# A helical minibinder on the RiboL-PSP-HEPN domain protein of Leptospira

## The target surface and the starting design

The surface covered by the binder was built mainly from helices of the target, a RiboL-PSP-HEPN domain-containing protein from Leptospira. One stretch, from Y32 to K47, mixed hydrophobic side chains (I36, F40, L42, A43, I46) with lysines and N39. Beside it lay a second patch, L69, Y70, I73, M74 and A77, and the edge was completed by I159, F162 and N163 and by the loop from L64 to D67. All structures and outcomes given here were computed by a prediction model, not measured, and real binding may differ.

Target sequence: MEKRINYYTPELTEYSIINFSIIGKALCVATYFDKICKNFLLALVIKYPQYFKEKFKEFNNINLNSDELYSQIMKIADKINLDRCIKILSKINTENDKFIGFFGRFDKAREARNFIAHDLCLGYPENINKANFRAELAREIKENTSEIVNCLVLMEDLILSFNKEGMLPGIDKSSLVENIVSWVLDDEI

The binder was a minibinder of 63 residues. Its helix 2 supplied most of the contacts, followed by a loop and helix 3.

Starting design: MEYTNEEIKELLEEVLKKNPNKMSLELIFKIYTLINIYAIFGPDEDIPDEIVEAAEEIIEEYQ

The two are predicted to dock like this:
């Protein structure tokens, strides 16, 4: 019993503390991406309930005349995982000029989120304290976190500009993306 | 008292900034969801009464 506990509770060293910090921050970013995509879908369904009732099986049984329409939609949306959420969002993009091509890279961001959520800690417990593991971890996190953060920023821009005419603002977001990724990787200065 | 959609959105944002340590994770996500709904509807469209009531209740409770 004590040996089994020691295997799953490796000693905290300077290496594992940094590696766990990077992993934790990457997971926070990935979780936020999941939530913003789902919140966007939820808001669209609440605004256009007839469209979603007609087009998507998840919503085909909502009662548009119910005093509890919002509660119905919330219950359905809580059951939709990120994979299905992005598939739904990708399918609606042909009916709104703001959506054309917008969700094309979101499938890669979903894959990156799945990697961070499911595969990132495969070096635990064996490798988390090894000095060279940070370089491998940083490479994987940099690639995957960058993909997520780019789409996260795009989604925030879409939400903020949703009711404005014309194209999304041409604001250069590259420094924001770089700052968030540096924060995750603990690379500041 | 009647608020515009933009005012409700801004008040909800202020609630998050002022009170995060006193809120459950579930409440924080509910407020964030409401903010996004208001952003998607915008200033000029009628938001369903159920949503307006939920937002105003939070604002009154948390300022």
């Amino acid at each position: 019993m004590e040996k089994r506990i020691n295997y799953y509770t490796p000693e905290l060293t300077e290496y594992s503390i940094i590696n766990f910090s990077i992993i934790g921050k990457a997971l926070c970013v990935a979780t936020y991406f999941d939530k913003i995509c789902k919140n966007f879908l939820l808001a669209l369904v609440i605004k256009y309930p007839q469209y979603f009732k007609e087009k998507f099986k998840e919503f085909n049984n909502i009662n548009l005349n119910s005093d509890e329409l919002y509660s119905q939609i919330m219950k359905i949306a809580d059951k939709i995982n990120l994979d299905r959420c992005i598939k739904i969002l990708s399918k609606i993009n042909t009916e709104n000029d703001k959506f054309i091509g917008f969700f094309g890279r979101f499938d890669k961001a979903r894959e990156a989120r799945n990697f961070i959520a499911h595969d990132l800690c495969l070096g635990y417990p064996e490798n988390i304290n090894k000095a060279n593991f940070r370089a491998e971890l940083a490479r994987e996190i940099k690639e995957n976190t960058s993909e997520i953060v780019n789409c996260l920023v795009l989604m925030e821009d879409l939400i903020l500009s949703f009711n404005k005419e014309g194209m999304l603002p041409g604001i250069d977001k590259s420094s924001l993306v770089e700052n968030i990724v540096s924060w995750v990787l603990d690379d500041e200065i | 008292m009647e608020y515009t959609n933009e005012e409700i959105k801004e008040l909800l944002e202020e609630v998050l900034k002022k009170n995060p340590n006193k809120m459950s994770l579930e409440l924080i996500f509910k407020i964030y969801t409401l903010i996004n709904i208001y952003a998607i509807f915008g200033p000029d469209e009628d938001i369903p009464d159920e949503i307006v009531e939920a937002a105003e209740e939070i604002i009154e409770e948390y300022q």

In the starting model, binder F29, Y32, T33, N36, I37, A39 and I40 lined the target-facing side of helix 2. F41 and E45 in the loop sat near target K47, and E50 and I51 in helix 3 met target S71 and I46.

## The loop and the start of helix 3

The first trial paired two changes, E45M and E50D. Mutant E45M and E50D; the target binding was predicted to be greatly diminished, and the starting design remained the running best. Before the changes, E45 formed a salt bridge with target K47, and E50 hydrogen-bonded to target S71. The model gave no trustworthy placement for the variant, so its new contacts could not be read. Methionine carries no charge to pair with K47, which may have contributed, but the two changes were not separated.

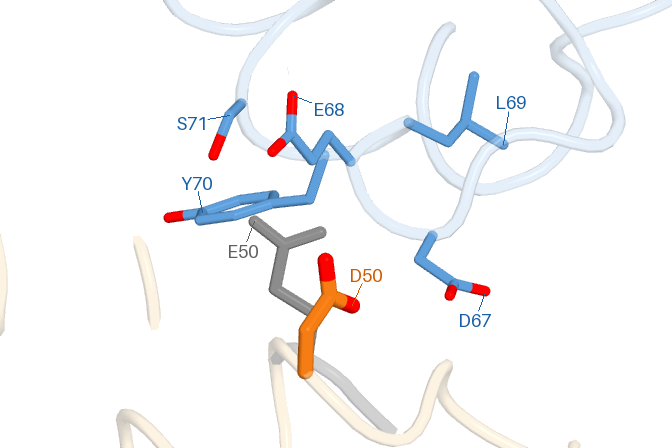
Close-up of E50D, laid onto the earlier design's pose, with the old side chain in gray, the new one in orange and target residues D67, E68, L69, Y70 and S71 in blue. In every panel, a dashed line is a polar contact in that particular model; some don't hold up in repeat predictions, and the text doesn't count them.

The second trial changed neighbouring residues of helix 3, E50M and I51M. Variant E50M and I51M, scored against the target: a large predicted loss in affinity. The running best was unchanged. E50 had hydrogen-bonded to target S71, while I51 had packed against target I46. The placement of the variant was again unreliable. Methionine at 50 put a hydrophobic chain where a polar one had stood, a plausible but unproven reason for the fall.

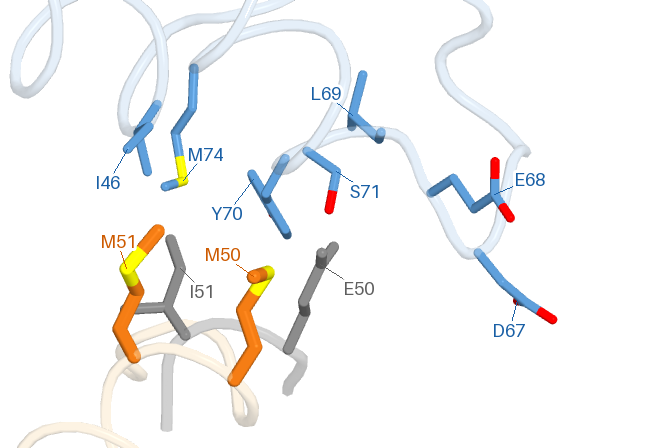
Close-up of E50M and I51M with target residues I46, D67, E68, L69, Y70, S71 and M74.

## The end of helix 2 and the loop

The third trial combined I40L with E45F. Here I40L and E45F lowered predicted binding by a wide margin, and neither was kept. I40 had been a central contact, packed among target F40, A43, I159 and F162, with its backbone hydrogen-bonded to K47 and N163. E45 had held its salt bridge to K47. No dependable pose emerged to show what replaced them. Phenylalanine, like methionine before it, could not supply the negative charge at 45, which may be part of the explanation.

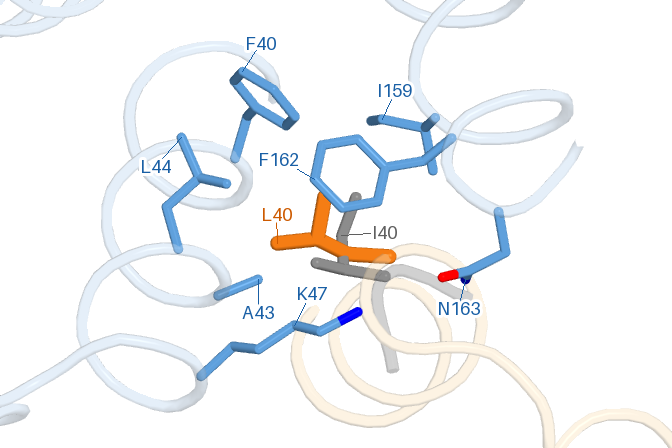
Close-up of I40L, laid onto the earlier design's pose, with target residues F40, A43, L44, K47, I159, F162 and N163.

The fourth trial joined A39G and F41L. Mutant A39G and F41L; the target binding was predicted to be greatly diminished, so the running best stood. The backbone of A39 had hydrogen-bonded to target N163, and the ring of F41 had packed on target I46 and K47. The variant's pose could not be trusted. Leucine is smaller than phenylalanine and not aromatic, so it may have covered I46 and K47 less well, although the glycine could equally have mattered.

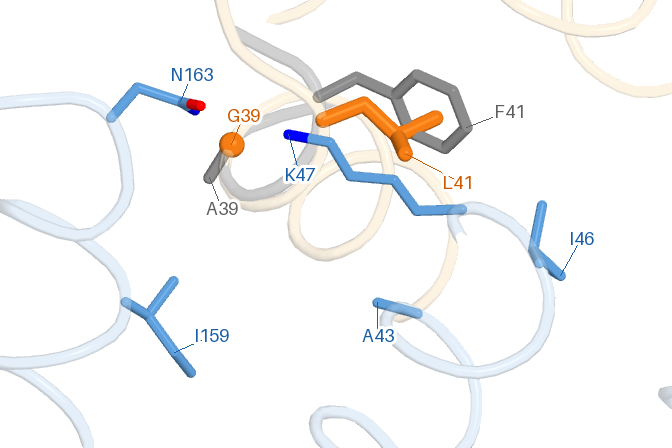
Close-up of F41L and A39G, laid onto the earlier design's pose, with target residues A43, I46, K47, I159 and N163.

## The middle of helix 2

The fifth trial made the changes Y32R and L34M. Variant Y32R and L34M, scored against the target: essentially no predicted change in affinity. The pair was not carried forward. Binder Y32 had hydrogen-bonded to the target's own Y32 and packed on that residue and N39; arginine only grazed target Y32. Position 34 had no lasting contact with the target in either form. The tyrosine's contacts may therefore have contributed little to the prediction.

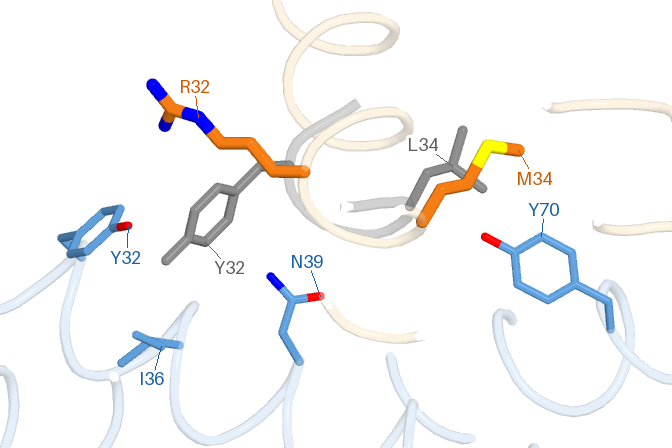
Close-up of Y32R and L34M with target residues Y32, I36, N39 and Y70.

The sixth trial tested Y32H with G42F. Here Y32H and G42F lowered predicted binding, a clear step down, and the running best was retained. Binder Y32 again lost its place beside target Y32 and N39, while G42 in the loop had made only slight contact with target N163. The new arrangement was too uncertain to interpret. Phenylalanine is far bulkier than glycine and may have been hard to fit in the loop.

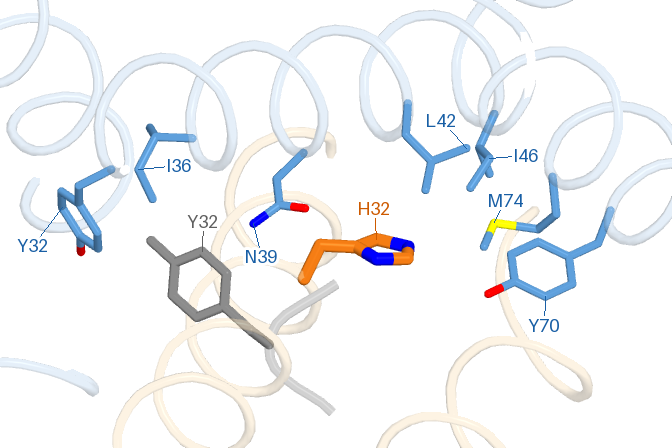
Close-up of Y32H with target residues Y32, I36, N39, L42, I46, Y70 and M74.

The seventh trial altered adjacent residues, N36M and I37Y. Mutant N36M and I37Y; the target binding was predicted to be diminished, and both changes were dropped. N36 had packed on target N39, and I37 on target A43 and I46. With no reliable pose, the replacements' contacts remained unknown. Tyrosine is larger than isoleucine and carries a polar hydroxyl, which may have suited the hydrophobic A43 and I46 poorly.

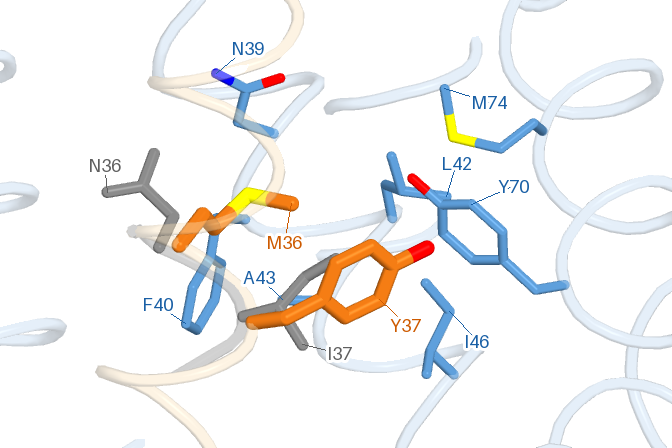
Close-up of N36M and I37Y, laid onto the earlier design's pose, with target residues N39, F40, L42, A43, I46, Y70 and M74.

## Helix 2 and helix 3 against the Y70 patch

The eighth trial brought back Y32R, this time with E50Q. Variant Y32R and E50Q, scored against the target: a predicted gain in affinity. This design became the running best. The visible contacts did not account for the gain: R32 only brushed target Y32, Q50 gave up the hydrogen bond to S71 for light contact with D67 and Y70, and I51 lost its packing on I46. One inference is that glutamine, polar but uncharged, was easier to place near the acidic D67 than glutamate.

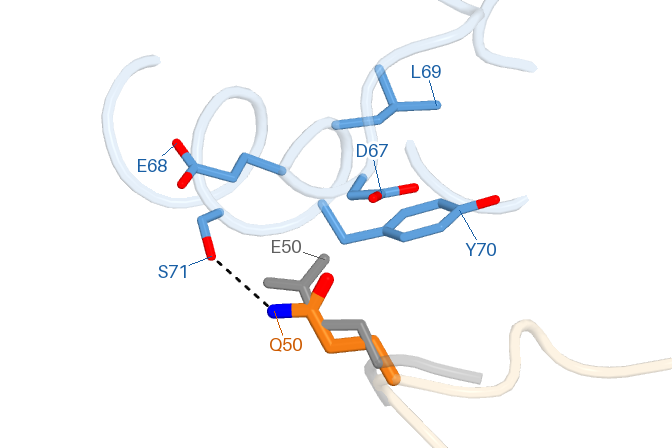
Close-up of E50Q with target residues D67, E68, L69, Y70 and S71.

The ninth trial added L27E and K30M. Here L27E and K30M raised predicted binding, and both entered the running best. Neither original residue had held a steady contact. M30 now packed on target Y70, I73 and M74, whereas E27 just grazed Y70. The pose shifted: E26 packed on M74, and F29 gained packing on K38 and a backbone hydrogen bond to N39. In exchange, I40 lost F40 and I159, and P48 lost Y70. Uncharged methionine probably suited the hydrophobic patch better than lysine, though L27E was not tested apart from it.

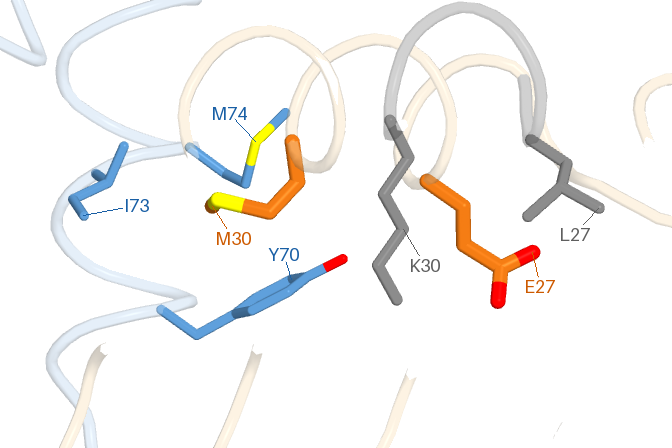
Close-up of K30M and L27E with target residues Y70, I73 and M74.

The tenth trial introduced N36I and A54I. Mutant N36I and A54I; the target binding was predicted to be enhanced, and the pair was carried forward. N36 had lightly touched target I36, N39, F40, A43 and I159; I36 packed firmly on the last four. Position 54 packed on target Y70 both before and after, and I51 regained I46. Isoleucine's hydrophobic side chain probably matched F40, A43 and I159 better than polar asparagine did.

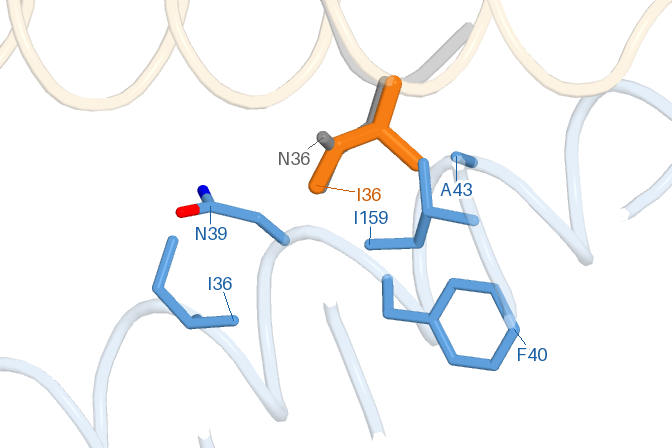
Close-up of N36I with target residues I36, N39, F40, A43 and I159.

## Positions spread across helix 2, the loop and helix 3

The eleventh trial made four changes at once: E27A, R32H, F41Y and P48S. Variant E27A, R32H, F41Y and P48S, scored against the target: a large predicted loss in affinity. All four were discarded. E27 had grazed target Y70, R32 had packed on target Y32, and P48 on I46 and L64. F41 had packed on I46 and K47, with a backbone hydrogen bond to N163. The model found no convincing pose. Small, polar serine may have been a poor substitute for proline beside I46 and L64, but the four effects could not be untangled.

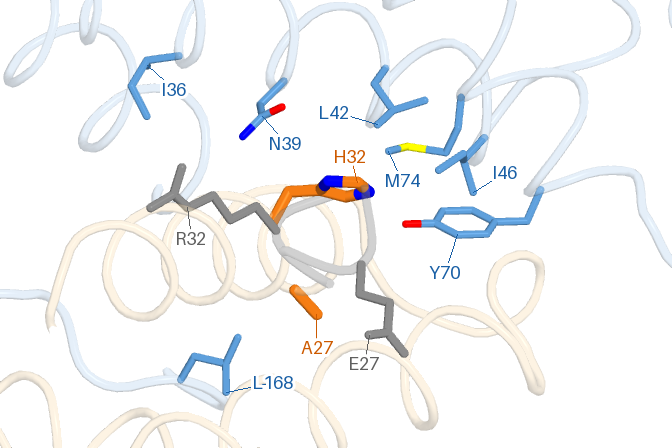
Close-up of R32H and E27A with target residues I36, N39, L42, I46, Y70, M74 and L168.

The twelfth trial also made four changes: I28R, I31T, I47V and I51V. Here I28R, I31T, I47V and I51V raised predicted binding, and the set joined the running best. Positions 28, 31 and 47 had no steady target contact before or after. V51, shorter than isoleucine, only skimmed target I46 and L69, where I51 had packed. Meanwhile Q50 gained packing on L64, and I54 on L69. These modest shifts did not clearly explain the gain; polar residues may simply have been better tolerated at 28 and 31, away from the target.

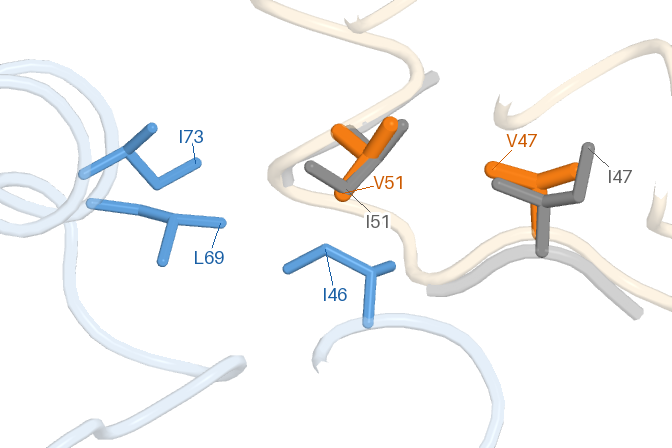
Close-up of I51V and I47V with target residues I46, L69 and I73.

## The junction of helix 2 and the loop

The thirteenth trial paired A39V with F41Y. Mutant A39V and F41Y; the target binding was predicted to be preserved, with no advantage that would displace the running best. V39 kept the backbone hydrogen bond to target N163 and added packing on I159. Y41 still packed on K47 but lost I46 and its own backbone hydrogen bond to N163. P48 also lost I46, and Q50 lost L69. The larger hydrophobic valine may have offset some of these losses.

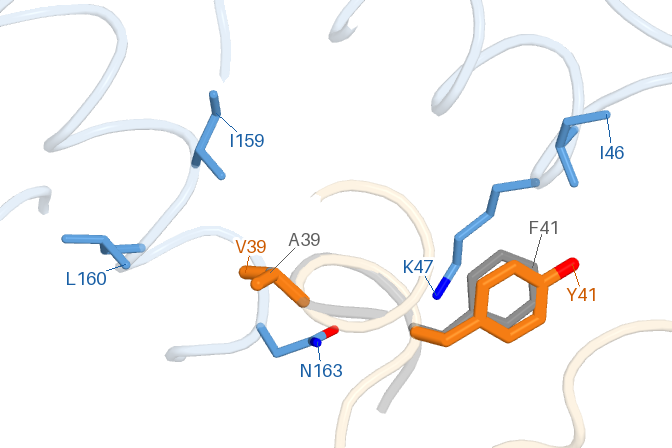
Close-up of F41Y and A39V with target residues I46, K47, I159, L160 and N163.

The fourteenth trial made the changes I36R and F41M. Variant I36R and F41M, scored against the target: a large predicted loss in affinity. The running best was left as it was. R36 gained hydrogen bonds to target Y32 and N39 and a salt bridge with E156, and kept packing on N39 and I159, but lost target I36, F40 and A43. M41 still packed on I46 and K47, while its backbone hydrogen bond moved from N163 to K47. As the pose shifted, T33 packed on N39 and A39 on I159 and L160, but E26 lost M74 and F29 lost K38 and its backbone bond to N39. A charged side chain was probably ill suited to the hydrophobic F40 and A43, despite its new polar contacts.

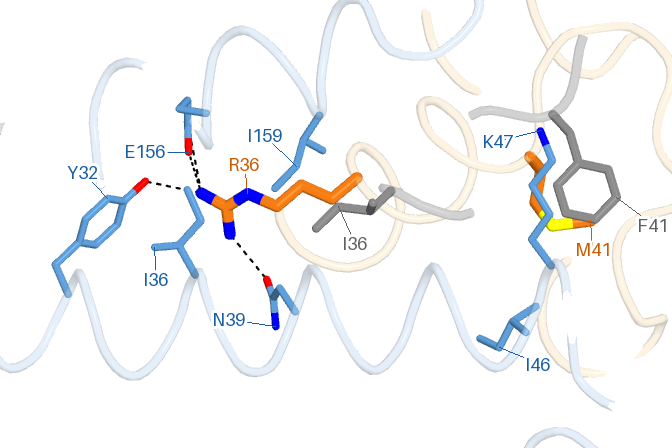
Close-up of I36R and F41M with target residues Y32, I36, N39, I46, K47, E156 and I159.

## The start of helix 2 and its neighbours

The fifteenth trial combined E27I and P48W. Here E27I and P48W lowered predicted binding severely, and neither was adopted. W48 packed on target I46, P49, L69 and I73, more than proline had reached. Q50 hydrogen-bonded to the backbone of Y70, and V51 packed on Y70. Yet I27 lost the light touch on Y70, E26 lost M74, F29 lost A77 and M30 lost Y70. The bulk of tryptophan may have displaced helix 2 from these contacts.

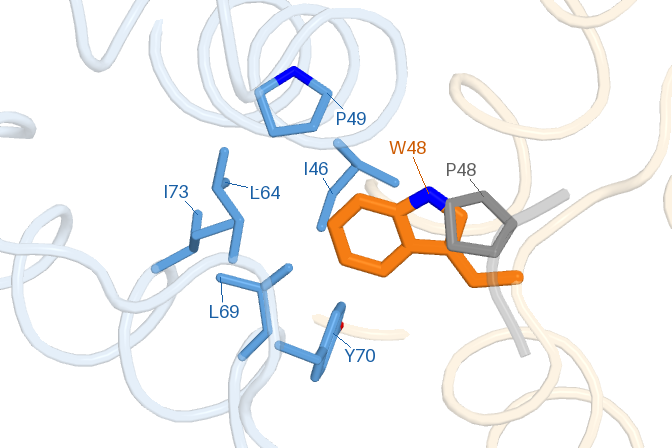
Close-up of P48W with target residues I46, P49, L64, L69, Y70 and I73.

The sixteenth trial changed E26Q and E27I. Mutant E26Q and E27I; the target binding was predicted to be greatly diminished, and the running best again stood. Q26 lost the packing on target M74, and I27 lost its slight contact with Y70. F29 gave up packing on K38 and N39 and its backbone hydrogen bond to N39. New packing of T33 on N39, I40 on F40 and P48 on Y70 did not compensate. Isoleucine at 27 left a hydrophobic side chain without a target partner, a possible cause.

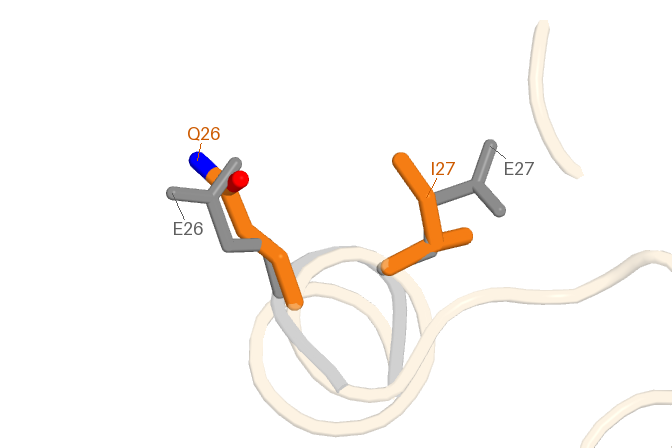
Close-up of E26Q and E27I, with the old binder laid onto the new pose and no target residue close enough to be drawn.

## The final design

The best design overall was the one reached in the twelfth trial. It was predicted to bind far better than the starting design, with a confidently modelled interface.

Final design: MEYTNEEIKELLEEVLKKNPNKMSLEERFMTRTLIIIYAIFGPDEDVPDQVVEIAEEIIEEYQ

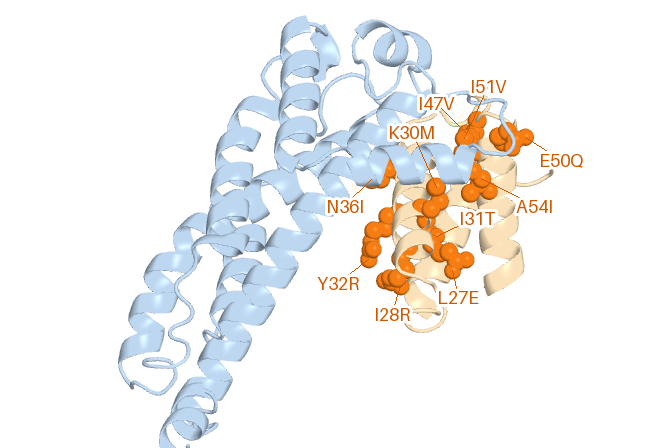
The whole final complex, with the target in pale blue, the binder in pale orange and the side chains that differ from the start as orange spheres.

## What this target wants from a binder

The predictions favored a hydrophobic face on helix 2. F29, never changed, packed across K35, K38, N39, L42, M74 and A77. Position 30 appeared to want an uncharged, hydrophobic chain such as methionine against Y70, I73 and M74. Position 36 favored isoleucine against F40, A43 and I159; asparagine ranked lower and arginine much lower, each alongside another change. Isoleucines at 37 and 40 filled the neighbouring surface, and their replacements coincided with losses.

Around the loop, the predictions favored keeping E45 opposite K47, an aromatic residue at 41 and proline at 48, though no change there was tested alone. At position 50, polar, uncharged glutamine accompanied a gain, while aspartate and methionine accompanied losses. Isoleucine at 54 packed on L69 and Y70.

What to avoid follows with similar caution: a charge at 36, loss of the negative charge at 45, and isoleucine at 27, which appeared in two steep falls. Extra contacts alone were no guide, since arginine at 36 and tryptophan at 48 both gained partners in variants that ranked far worse.